The target is a PKD domain-containing protein, possibly just one domain of it. Its site combines β-strands bearing aromatic side chains with neighbouring loops, some rich in glycine.

Target sequence: MSPSYREATINSVDANPTAGGSTGGGRDESGKPYFYPNVSVSIGYWFDNEGVPSSNWDTFFTAKLFINGSLVDTKQVLAGGGPQTYSFFTHTFPDPGTYAVEVRGKNTKSLTVTIKNPPVEQKRATQ

Starting minibinder, 91 residues: QVTVNIPIVIEDEDLDEPEKREPVAKLSDLTGSPVNITAIDPDGNKKDIDFVPSGPKPSEGSVLLAFQVGNVRVKLIPEDGLLVIYLKKVD

At the start, the binder's fifth strand pairs with the target backbone at Gln84 and Tyr86. Its fourth strand lies against target Tyr86 and Phe88, while its sixth and seventh meet target Trp57. Every structure here is computed, and every effect on binding is a judgement drawn from a predicted interface, with nothing measured. Each design makes one or more swaps in the template, the best design so far.

What happens with P53M/L64I, in a binder loop and the fifth strand? The design is expected to be a stronger binder and becomes the template. Pro53 only grazed target Tyr86, whereas the longer, flexible methionine rests against both Tyr86 and Trp46. Ile64 meets target Trp46 as leucine did, and binder Ser54 loses a hydrogen bond to target Asp14. The added packing may explain the gain, but neither swap is tested alone.

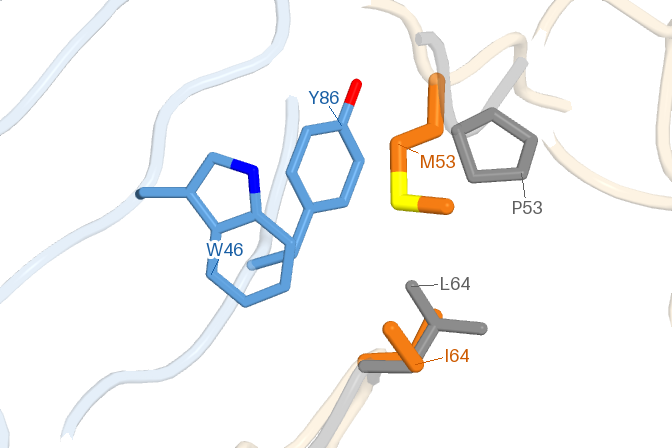
P53M/L64I beside target Trp46 and Tyr86, with old side chains in gray, new ones in orange and target residues in blue. Only one of the repeated predictions is pictured each time, with dashes for its possible hydrogen bonds; the text follows the consensus of the predictions, so the two can differ.

How does V63S fare, in the paired fifth strand? Stronger binding is expected, and the swap is kept. Serine preserves the backbone hydrogen bonds to target Gln84 and Tyr86 and nestles against Gly80, where valine leaned on Thr85. Binder Lys75 also gains a hydrogen bond to the backbone of target Ala79. A small polar side chain may fit better beside this glycine-rich loop.

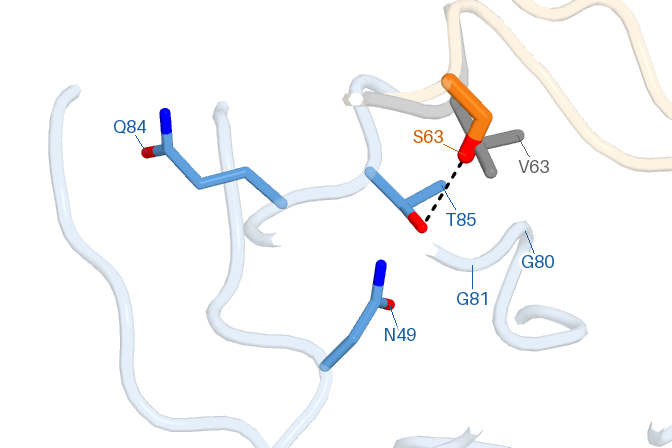
V63S with target Gly80, Gly81, Gln84 and Thr85.

What about Q1N/K75Y, at the binder's amino terminus and in its sixth strand? This is expected to be a weaker binder, so the template stands. Position 1 hardly reaches the target either way. Tyrosine keeps the lysine's packing against target Trp57, Leu78 and Gly80, but gives up its hydrogen bonds to the backbone of Ser54, Asn56, Ala79 and Gly80. Binder Tyr86 also slips off target Trp57. Lysine's ammonium group can serve several carbonyls at once, and losing it is the likelier cause.

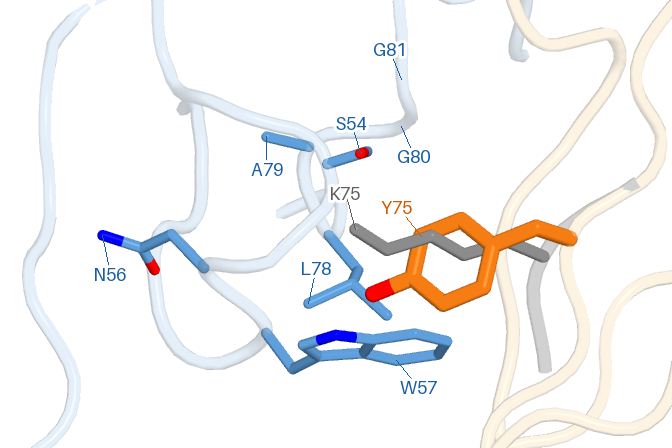
K75Y among target Ser54, Asn56, Trp57, Leu78 and Gly80.

And D50F/K75L, in the fourth and sixth strands? A far weaker binder is expected, and both swaps are dropped. Position 50 merely brushes target Thr18 and Phe88, before and after. Leu75 retains the packing, but its side chain cannot donate hydrogen bonds. This again suggests that the lysine's tip matters, though the paired swap leaves room for doubt.

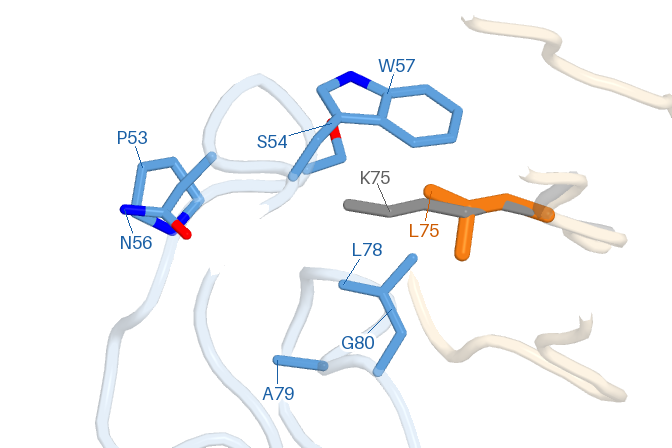
K75L with target Ser54, Asn56, Trp57, Leu78 and Gly80.

What does F51N do in the fourth strand? It is expected to weaken binding greatly and is set aside. The phenylalanine ring lay against target Tyr86 and Phe88, while asparagine touches Thr18 instead. Next door, binder Val52 loses its packing with target Asn16 and Thr18 and its backbone hydrogen bond to Tyr86. A small amide apparently cannot replace a ring in this aromatic cluster.

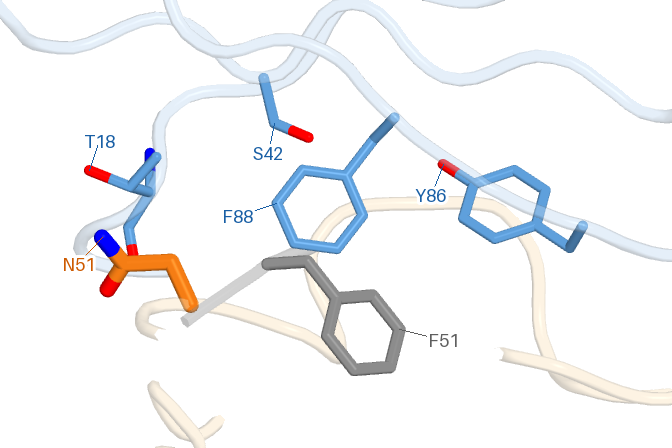
F51N near target Thr18, Ser42, Tyr86 and Phe88.

Where does S63F take the fifth strand? The expected result is a much weaker binder, so serine stays. Phe63 meets target Trp46, but the position loses its backbone hydrogen bonds to Gln84 and Tyr86. Binder Ile64 now pairs with target Tyr86, and binder Met53 comes away from that residue. The bulky ring seems to shift the strand pairing.

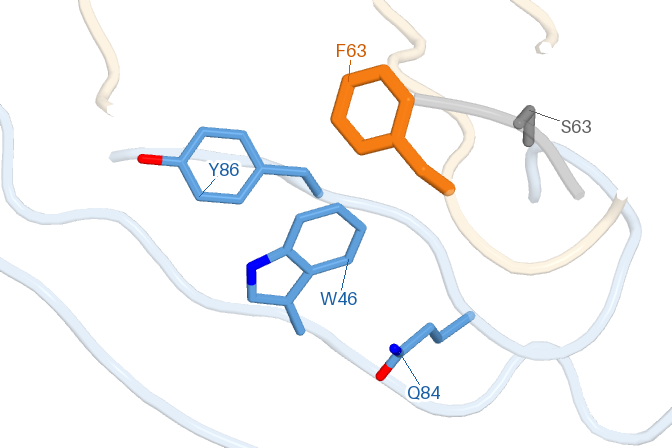
S63F with target Trp46, Gln84 and Tyr86, the old binder laid onto the new pose.

How about K57V/R73S, in a loop and the sixth strand? Binding is expected to be weaker, and the template is unchanged. Position 57 has no lasting target contact in either form. Arg73 formed a salt bridge with target Asp58, hydrogen-bonded to the Trp57 backbone and lay along Trp57, Phe60 and Leu78. Serine keeps only the Trp57 packing, which probably accounts for the decline, although the swap is not isolated.

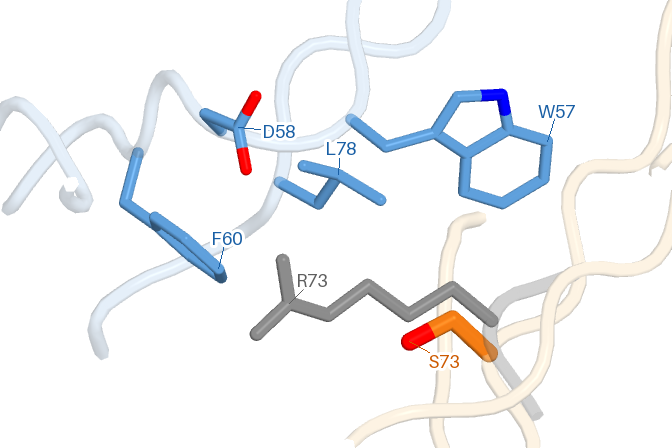
R73S facing target Trp57, Asp58, Phe60 and Leu78.

What comes of two loop swaps, P34A/E60L? The design is expected to be a weaker binder and is discarded. Pro34 skimmed target Thr18, Ala19 and Gly20, and alanine makes no consistent contact. Position 60 scarcely meets target Pro83 with either side chain. Such faint contacts do not explain the result.

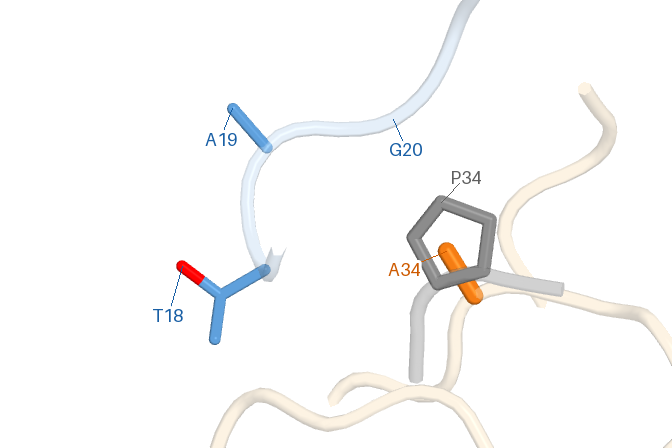
P34A beside target Thr18, Ala19 and Gly20.

What if I49E puts a charge in the fourth strand? A stronger binder is expected, and Glu49 joins the template. Glutamate rests on target Phe88 as isoleucine did, presumably through its methylene groups. Elsewhere, binder Gln1 gains a hydrogen bond to the backbone of target Gly21. The local contacts offer no clear reason for the improvement.

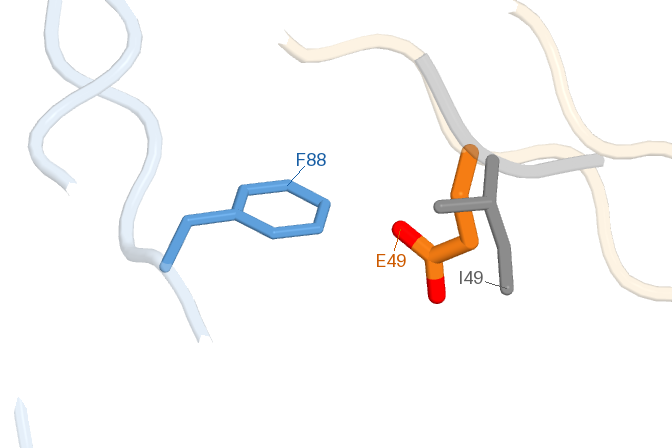
I49E next to target Phe88.

How does the fifth strand respond to A66R? This design is expected to be a far weaker binder, so alanine remains. Ala66 sat against target Leu78, and with arginine the binder can no longer be placed reliably. There may be too little room for a long, charged side chain.

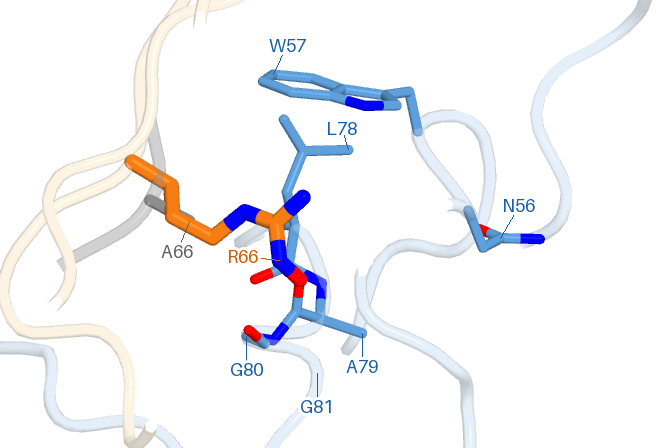
A66R with target Asn56, Trp57 and Leu78 through Gly81.

What follows when F51Y adds a hydroxyl to the binder's ring? Much weaker binding is expected, and the swap is rejected. Tyrosine holds on to target Phe88 but loses Tyr86. The binder's Gln1, Pro34 and Val52 also lose contacts with target Gly21, Gly20 and Thr18, respectively. In this template, the hydroxyl may nudge the ring and its surroundings out of place.

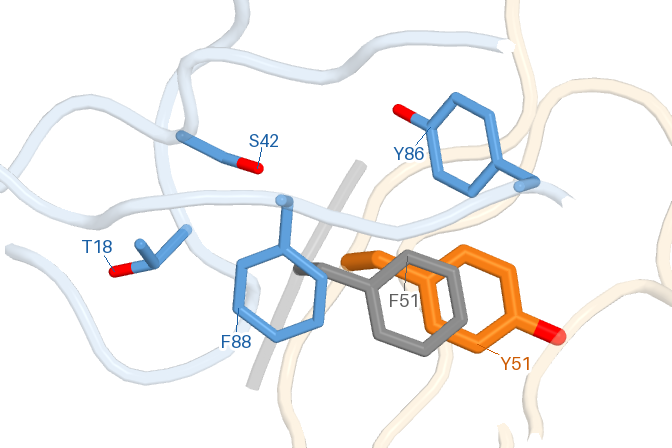
F51Y among target Thr18, Ser42, Tyr86 and Phe88.

What of T31I/P78A, in a loop and the sixth strand? The pair is expected to make a stronger binder and is carried forward. Neither position holds a target contact, before or after. Binder Ser54 regains its hydrogen bond to target Asp14, while binder Ser62 leaves target Gln84 and binder Ser63 loses hydrogen bonds to target Gly80 and Gly81. The benefit is presumably indirect, perhaps from removing a proline from a strand, but neither swap can claim it alone.

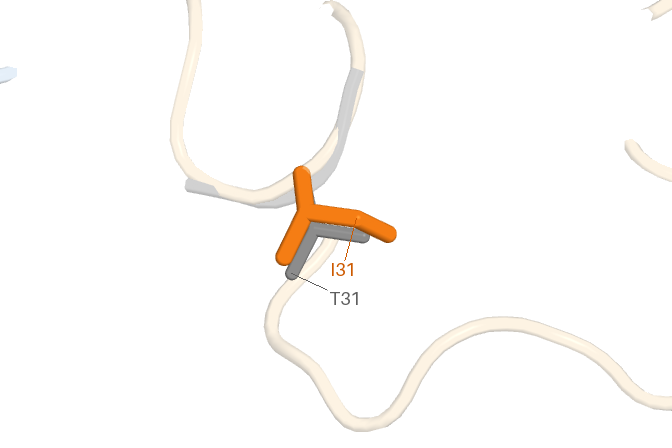
T31I, with no target residue close enough to be drawn.

How do F51V/K75M fare together, in the fourth and sixth strands? They are expected to give a far weaker binder, and neither is kept. No trustworthy arrangement of the complex emerges. Valine lacks the ring that met target Tyr86 and Phe88, and methionine lacks the amine that bonded to the target backbone, so either or both could be responsible.

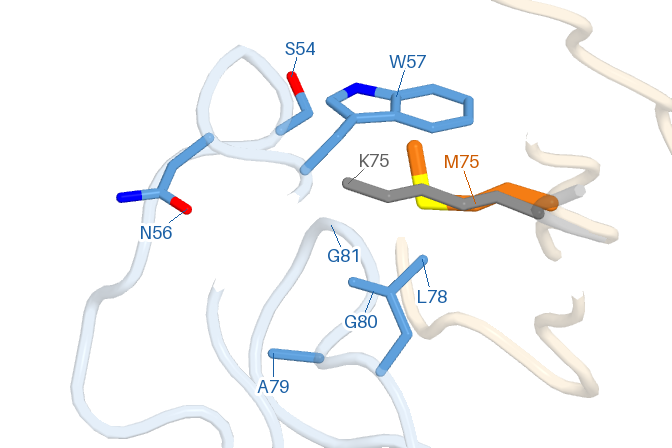
K75M near target Ser54, Asn56, Trp57, Leu78 and Gly80.

What does F51Y do now that the template carries T31I/P78A? Binding is expected to be about the same, and Phe51 stays. This time tyrosine keeps contact with both target Tyr86 and Phe88. Across the swaps here, reaching both rings seems to be what counts, and whether tyrosine manages it depends on the rest of the binder.

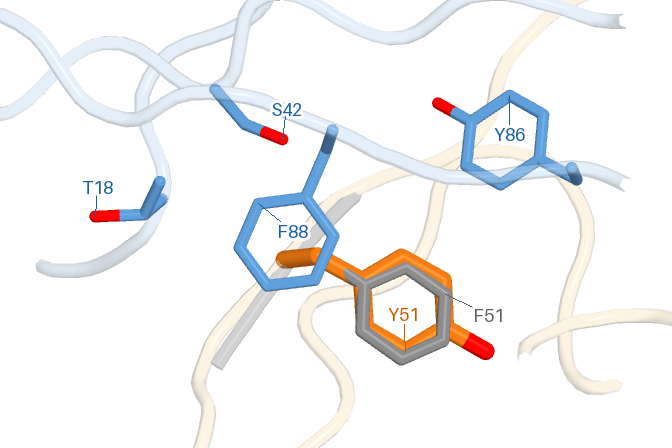
F51Y with target Thr18, Ser42, Tyr86 and Phe88.

And L87V, in the seventh strand? The design is expected to be a comparable binder, leaving the template as it is. Both side chains only graze target Trp57, so shortening this one probably changes little at the interface.

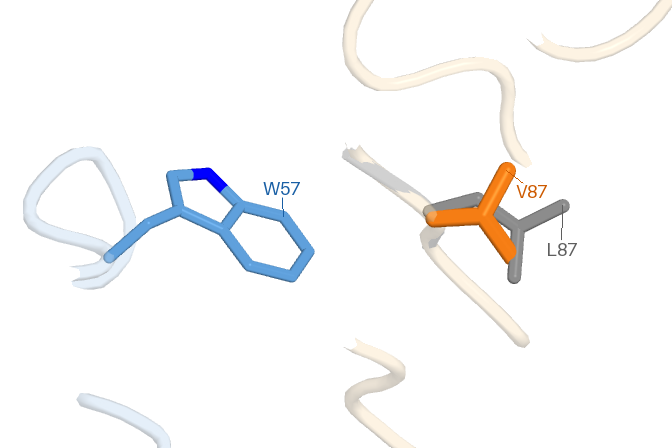
L87V beside target Trp57.

What is the effect of P58D, in a binder loop? A weaker binder is expected, and proline is retained. Pro58 lay against target Trp46, whereas aspartate finds no stable partner, and binder Met53 loses Trp46 too. Binder Ser62 gains packing and a hydrogen bond with target Gln84, apparently too little to make up for uncovering the tryptophan.

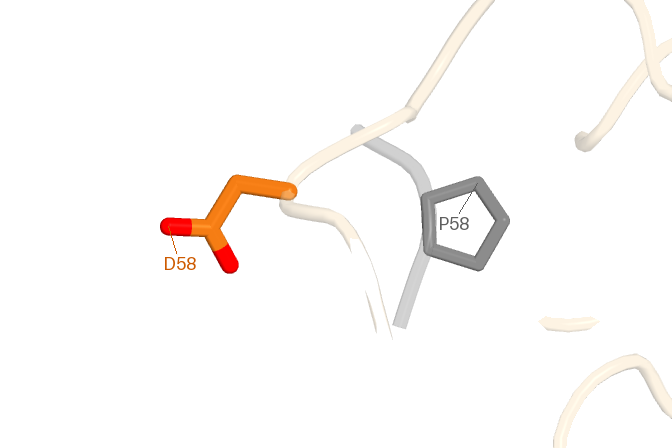
P58D, with the old binder laid onto the new pose and no target residue close enough to be drawn.

The best design carries T31I/I49E/P53M/V63S/L64I/P78A. It is expected to be a far stronger binder than the starting one, and its interface is predicted with confidence.

Final sequence: QVTVNIPIVIEDEDLDEPEKREPVAKLSDLIGSPVNITAIDPDGNKKDEDFVMSGPKPSEGSSILAFQVGNVRVKLIAEDGLLVIYLKKVD

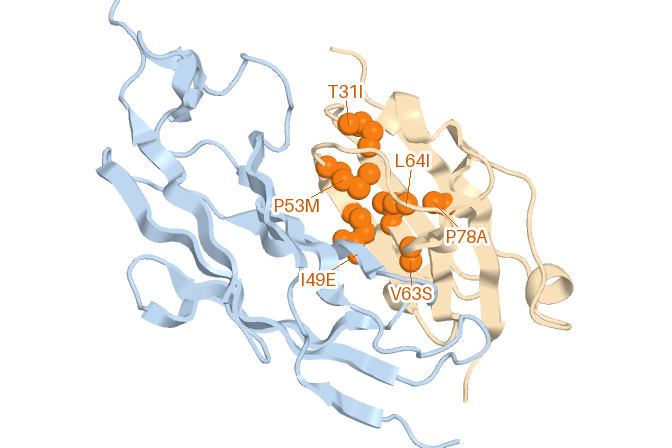
The final complex, with the target in pale blue, the binder in pale orange and side chains that differ from the start as orange spheres.

So what does this target want? The predictions favor a binder strand paired with target Gln84 and Tyr86 through the backbone of positions 63 and 65, with small side chains at 63 and 66. They favor phenylalanine at binder position 51, spanning target Tyr86 and Phe88, and nonpolar cover for target Trp46 from binder Met53, Pro58 and Ile64. Around target Trp57, they prefer long, positive side chains that both pack and hydrogen-bond: binder Arg73, reaching target Asp58, and binder Lys75, reaching the loop backbones. They argue against bulk at binder positions 63 and 66, a nonaromatic residue at 51, aspartate at 58, and replacements at 73 or 75 that give up those polar contacts.